User: The target is a cupin domain-containing protein from Jonquetella: MKPLVRGSLFSDPAAPQANGEKLEVLLKDFTGLTLERIISAGQTTPQDSPYVQDEDEWVCLLAGSARLKIDLGGGQFQTISLSPGDWLVIPSKVPHWVTHTSVSPQAVWLALHARLSESAR

The starting minibinder is: HSFARVRYDLDGMTREELIELKEELMEMIIEATGIVDEEEREETDDILDAVIEIIEALIEEKQ

Where do they meet?

Advisor: The binder's strand pairs with the target's backbone from Leu33 to Ile39, and its two helices cover a hydrophobic surface that includes target Leu9, Phe10, Trp58, Leu62 and Leu110. Target Glu36 and Arg115 supply salt bridges. All structures and binding outcomes here are predictions from a model, with nothing measured.

User: What happens with V6Q, I29V, L58H and E61Y in the binder?

Advisor: Val6 touches target Arg37, Ile29 meets Leu62 and Val108, Leu58 rests on Leu27, Phe30 and Leu33, and Glu61 sits near the like-charged Glu24. Computed binding goes down. Gln6 adds a hydrogen bond and Tyr61 reaches target Lys28, but His58 loses Phe30. A polar ring may suit that greasy patch poorly, though no swap is isolated.

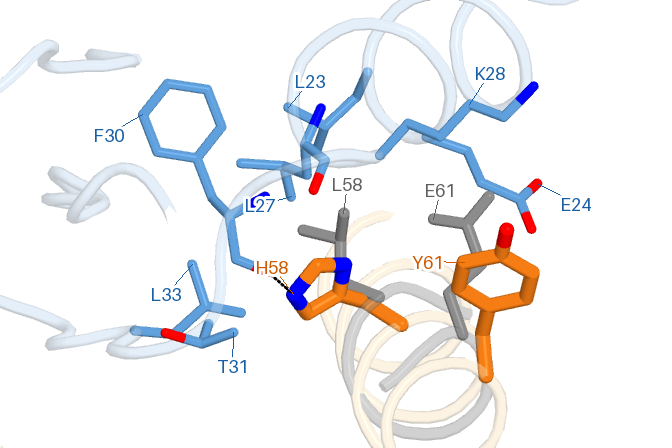
L58H and E61Y near target Leu27, Lys28 and Phe30, with old side chains gray, new ones orange and target residues blue. Dashes in these pictures mark polar contacts in a single prediction; a bond that most other predictions lack is treated as absent in the text.

User: And A4V, Y8F, A32P and L58A?

Advisor: Ala4 and Tyr8 pair with target Ile39 and Leu35, Ala32 grazes Ile39, and Leu58 covers the Phe30 patch. This mutant is predicted to weaken binding greatly, and it has no reliable pose. Proline could disrupt the first helix, and alanine removes hydrophobic bulk.

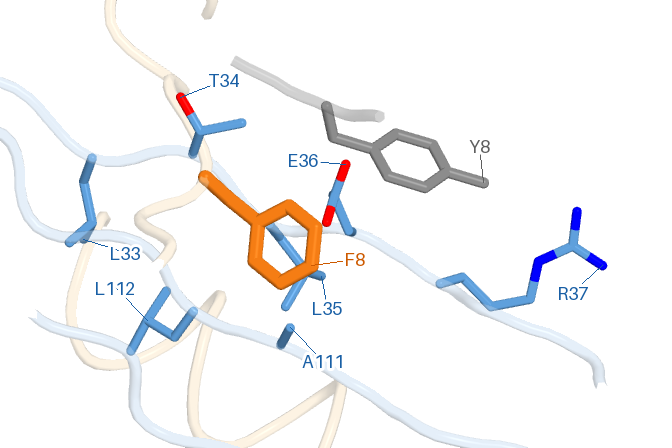
Y8F overlaid on the earlier pose, beside target Leu35 and Arg37.

User: What about S2V with A32H?

Advisor: Ser2 and Ala32 both just brush target Ile39. The pair is expected to hurt binding. Val2 stays peripheral and His32 reaches target Val108, while binder Phe3 loses Gln43. These small changes leave the cause unclear.

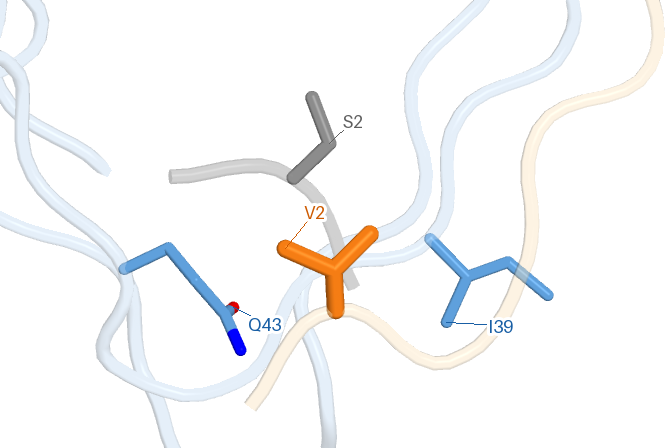
S2V near target Ile39 and Gln43, with the old binder overlaid on the new pose.

User: How do F3N and L48Y fare?

Advisor: Phe3 lies against target Ser40 and Gln43, while Leu48 scarcely reaches Leu62 and Leu110. Computed binding drops sharply, leaving no trustworthy pose. Tyrosine might crowd the space between binder and target.

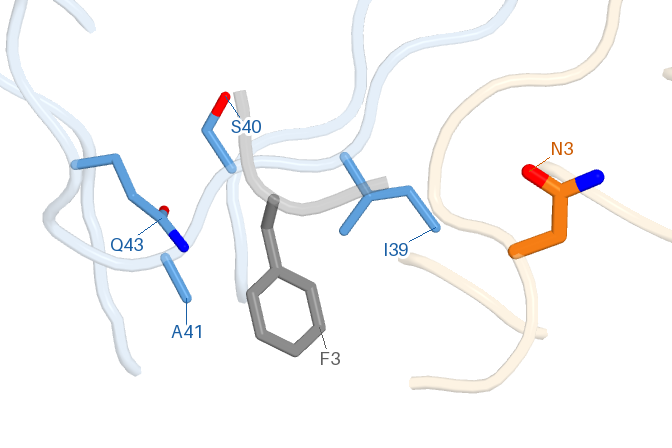
F3N overlaid on the earlier pose, near target Ser40 and Gln43.

User: Suppose the swaps are H1I, R7N, D9S and L10E.

Advisor: His1 and Asp9 make only glancing contact, but Arg7 forms a salt bridge with target Glu36, and Leu10 nestles against Leu33, Thr34 and Leu35. The set is computed to be strongly unfavorable, with placement uncertain. Losing the bridge and putting a charge among leucines are both plausible costs.

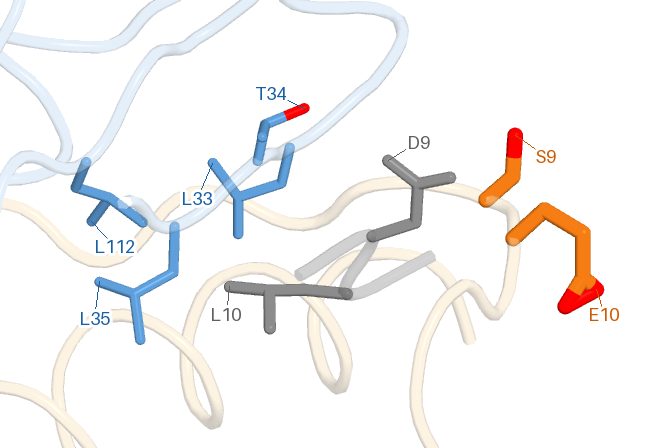
L10E and D9S overlaid on the earlier pose, by target Leu33 and Leu35.

User: What do F3I, E43L, L58V and K62M do?

Advisor: Phe3 touches target Ser40 and Gln43, Glu43 meets Phe10, Leu58 covers the Phe30 patch, and Lys62 lies on Phe30 and Thr31. Predicted binding is about unchanged. Ile3 makes little contact, Leu43 keeps target Phe10, Val58 meets Leu23 and Leu33, and Met62 holds Phe30. Hydrophobic replacements seem able to preserve enough packing.

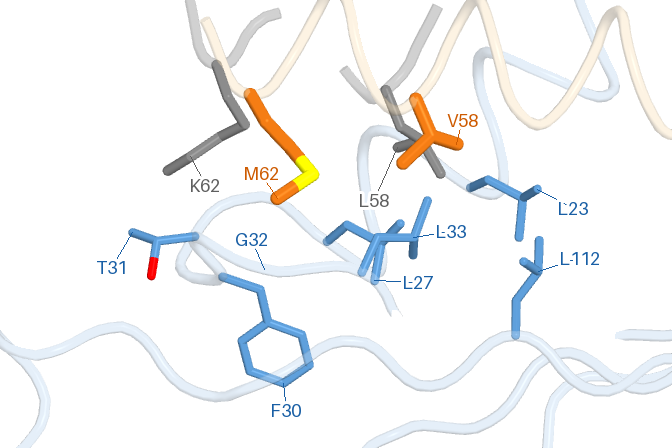
L58V and K62M beside target Leu23, Phe30 and Leu33.

User: And A4Y, E43K and L48F?

Advisor: Ala4 pairs with target Ile39, Glu43 touches Phe10, and Leu48 is barely engaged. These swaps are predicted to impair binding severely, and no dependable pose emerges. This is another aromatic at binder position 48, so crowding is possible there, or at position 4.

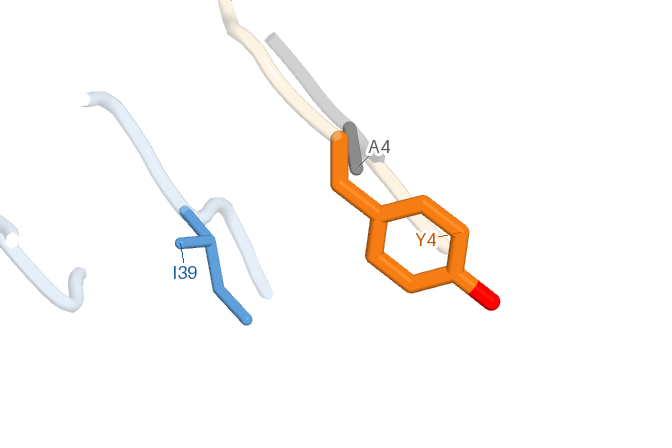
A4Y next to target Ile39.

User: What about F3Y with R5Y?

Advisor: Phe3 rests on target Ser40 and Gln43. Arg5 bridges to Glu36, touches Ile38 and hydrogen-bonds to Tyr51. Computed binding holds roughly level. Tyr5 keeps only target Ile38, while Tyr3 adds Ile38 and Tyr51, so extra packing may offset the lost polar contacts.

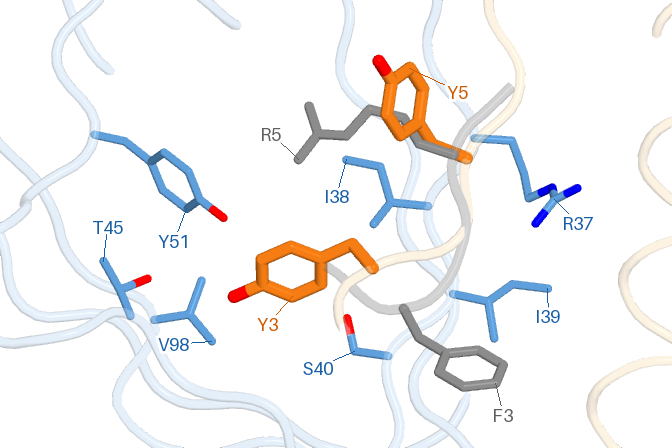
F3Y and R5Y near target Ile38, Ser40 and Tyr51.

User: How about A32Y and I47N?

Advisor: Ala32 hardly touches the target, whereas Ile47 contacts its Leu9, Phe10, Leu62, Pro84 and Gly85. The mutant is predicted to weaken binding. The pose shifts, and Tyr32 gains target Leu62, Ala63 and Val108, but Asn47 retains only Leu9. An amide is probably a poor substitute in so hydrophobic a spot.

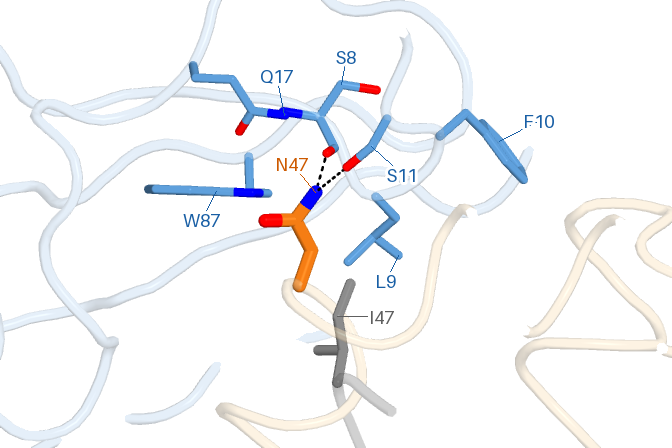
I47N near target Leu9 and Phe10, with the old binder overlaid on the new pose.

User: What comes of H1S and A4G?

Advisor: His1 grazes target Gln43, and Ala4 pairs with the Ile39 backbone. Computed binding goes up, making this the new baseline. Ser1 remains marginal, while Gly4 keeps the pairing and adds a backbone hydrogen bond to target Arg37. Glycine's flexibility may let the strand settle, though Ser1 could contribute.

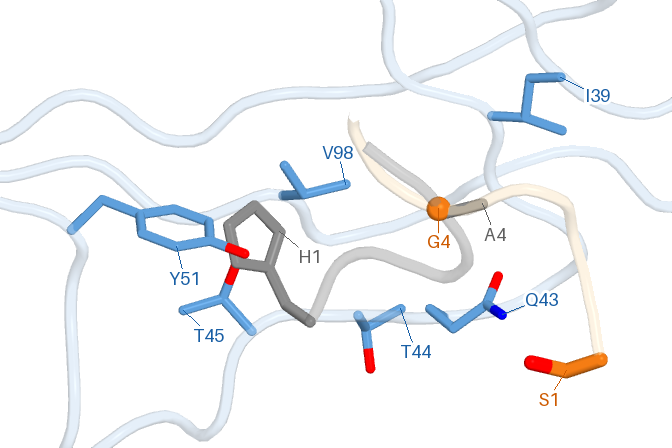
A4G and H1S near target Ile39 and Gln43.

User: From there, what about F3Y and A50F?

Advisor: In this baseline, Phe3 leans on target Ile39, and Ala50 on Leu9 and Pro16. The swaps are computed to be unfavorable. Tyr3 has no stable contact, and Phe50 reaches only the partners alanine already has, so the added bulk seems to buy little.

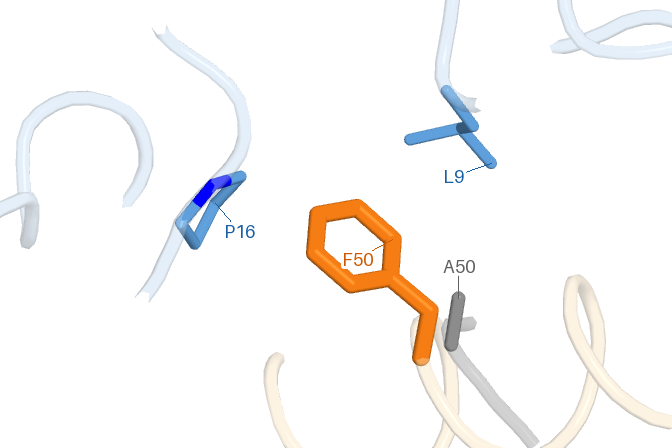
A50F against target Leu9 and Pro16.

User: And S2P, F3Y and D11T?

Advisor: Ser2 brushes target Ile39, and Phe3 rests on it. Asp11 touches Gly32, hydrogen-bonds to the Leu33 backbone and bridges to Arg115. This combination is expected to hurt binding. Pro2 makes no steady contact, Tyr3 moves to target Ala41, and Thr11 loses both polar links, a likely cost.

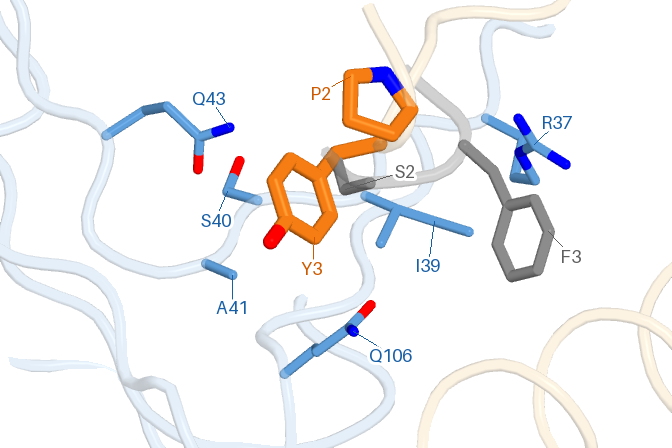
F3Y and S2P near target Ile39 and Ala41.

User: What happens with D11F, E43A, A50K and K62V?

Advisor: Asp11 holds target Leu33 and Arg115, Glu43 grazes Phe10, Ala50 meets Leu9 and Pro16, and Lys62 touches Phe30. Computed binding falls. Phe11 spreads over target Phe30 through Leu33, and Lys50 hydrogen-bonds to the Leu9 backbone. Those gains may not repay the loss of Asp11's salt bridge.

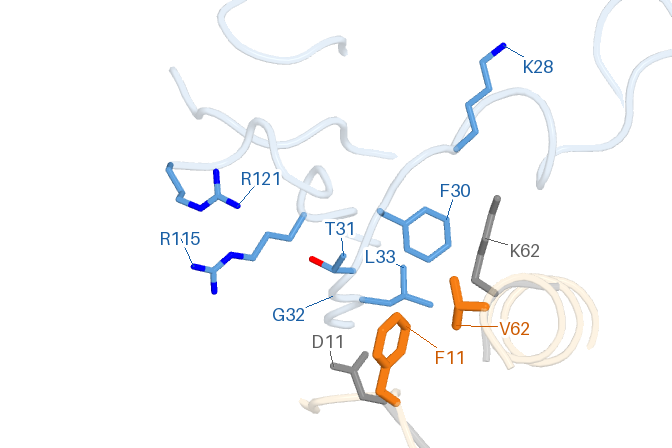
D11F and K62V near target Phe30, Leu33 and Arg115.

User: How do R5Y, L25Y, M28E and A57Y fare?

Advisor: Arg5 engages target Glu36, Ile38 and Tyr51, and Leu25 sits on Arg37 and Leu110. Met28 and Ala57 skim Arg37 and Glu24, respectively. The mutant is predicted to impair binding greatly. Arg5's salt bridge goes, yet Glu28 forms one with target Arg37, and Tyr25 and Tyr57 gain partners. The contacts don't explain so large a drop.

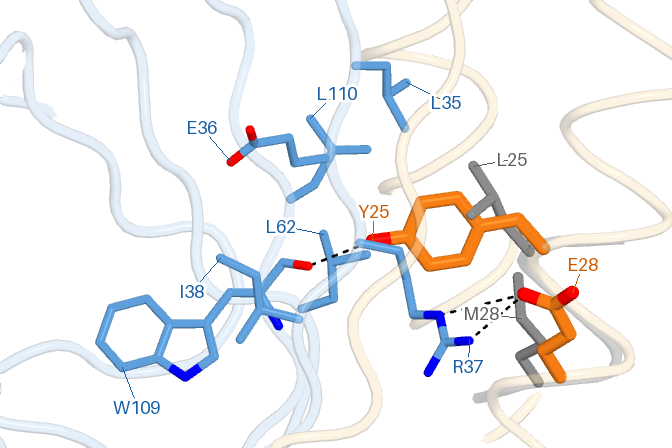
L25Y and M28E near target Leu35, Arg37 and Leu110.

User: What about E40H, I54L and I55E?

Advisor: Glu40 has no lasting contact, Ile54 touches target Gly20 and Leu23, and Ile55 meets Leu35. Together they are predicted to strengthen binding, and the mutant becomes the baseline. In a shifted pose, His40 reaches target Phe10, Leu54 meets Glu24, Phe30 and Leu33, and Glu55 barely engages. Binder Thr33 also gains target Ala63 and Val108, suggesting that the helices sit better overall.

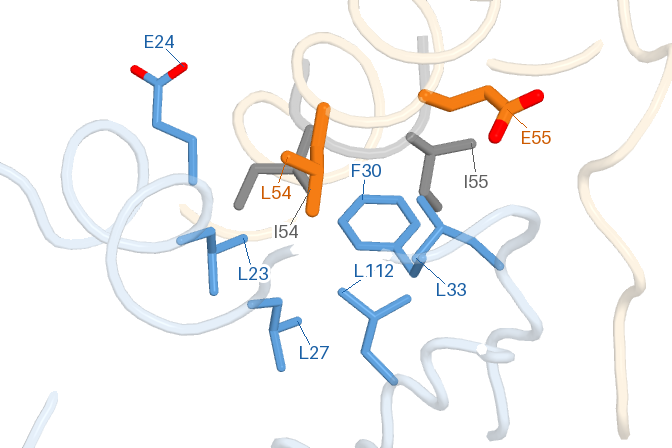
I54L and I55E near target Phe30 and Leu33, with the old binder overlaid on the new pose.

User: And S2P, Y8W, D9N and T44V on that baseline?

Advisor: Ser2 grazes target Ile39, Tyr8 now meets Leu35 only through the backbone, Asp9 bridges to Arg115, and Thr44 brushes Phe10 and Leu62. The set is expected to help binding and is carried forward. Trp8 restores packing on target Leu35, Val44 settles on Phe10, Asn9 hydrogen-bonds to Arg115, and Pro2 stays clear. Better hydrophobic coverage is a plausible shared reason.

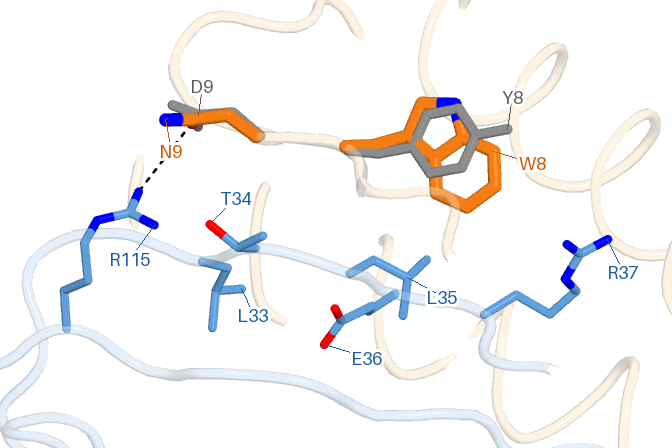
Y8W and D9N near target Leu35 and Arg115.

User: What do G4P, M28H, L54W and E55I do?

Advisor: Gly4 hydrogen-bonds to target Arg37 and Ile39, Met28 touches Arg37, Leu54 covers Glu24, Phe30 and Leu33, and Glu55 skims Leu33. Computed binding goes far down. The binder adopts a different pose, with Trp54 on target Leu9 and the other three detached. Proline lacks a backbone NH, which could undermine strand pairing.

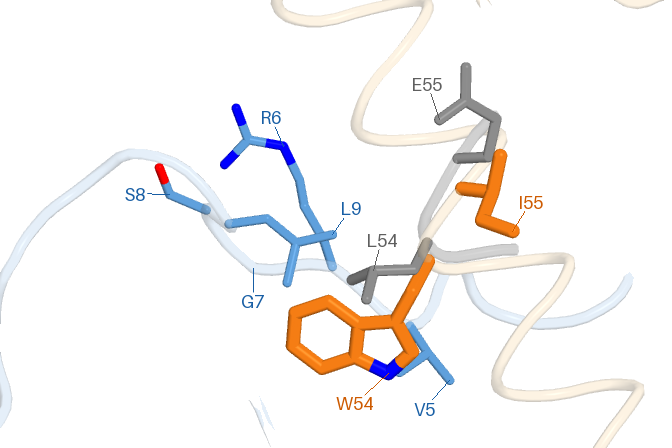
L54W and E55I near target Ser8 and Leu9, with the old binder overlaid on the new pose.

User: How about R7A, W8H and L58A?

Advisor: Arg7 bridges to target Glu36, Trp8 lies on Leu35, and Leu58 covers Phe30, Thr31 and Gly32. The trio is predicted to weaken binding sharply. Ala7 loses the bridge, His8 keeps only backbone pairing, and Ala58 loses contact. Each smaller side chain probably gives up useful grip.

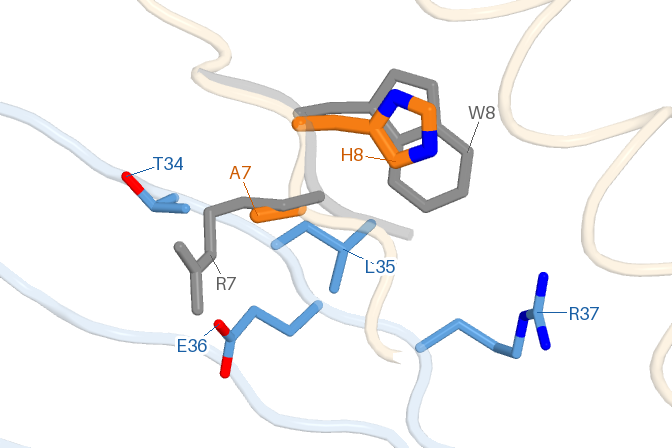
W8H and R7A beside target Leu35 and Glu36.

User: Which design comes out best, and what does this target want?

Advisor: The best carries H1S, S2P, A4G, Y8W, D9N, E40H, T44V, I54L and I55E, and is predicted to bind far better than the start, with a confidently modelled interface: SPFGRVRWNLDGMTREELIELKEELMEMIIEATGIVDEEHREEVDDILDAVIELEEALIEEKQ

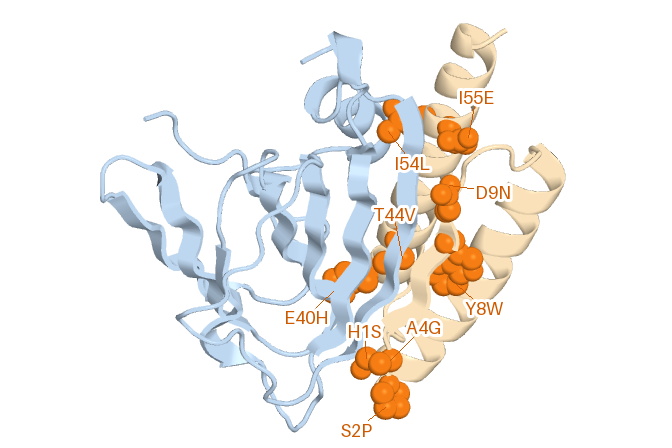
The final complex, with the target pale blue, the binder pale orange and changed side chains as orange spheres.

The predictions favor a binder strand paired along target Leu33 to Ile39, with flexible Gly4 and with Trp8 and Leu10 covering target Leu35. They favor binder Arg7 facing target Glu36 and Asp11 facing Arg115, while Arg5 appears more replaceable.

On the helices, they favor hydrophobic side chains of moderate size: binder Val44 on target Phe10, alongside His40, Ile47 on Leu23 and Trp58, and Leu54 and Leu58 around Phe30.

They disfavor proline or added bulk at binder position 4, aromatics at 48, polar residues at 10 and 47, alanine or histidine at 58, and losing Arg7 or Asp11. Since every mutant combines swaps, these preferences remain inferences.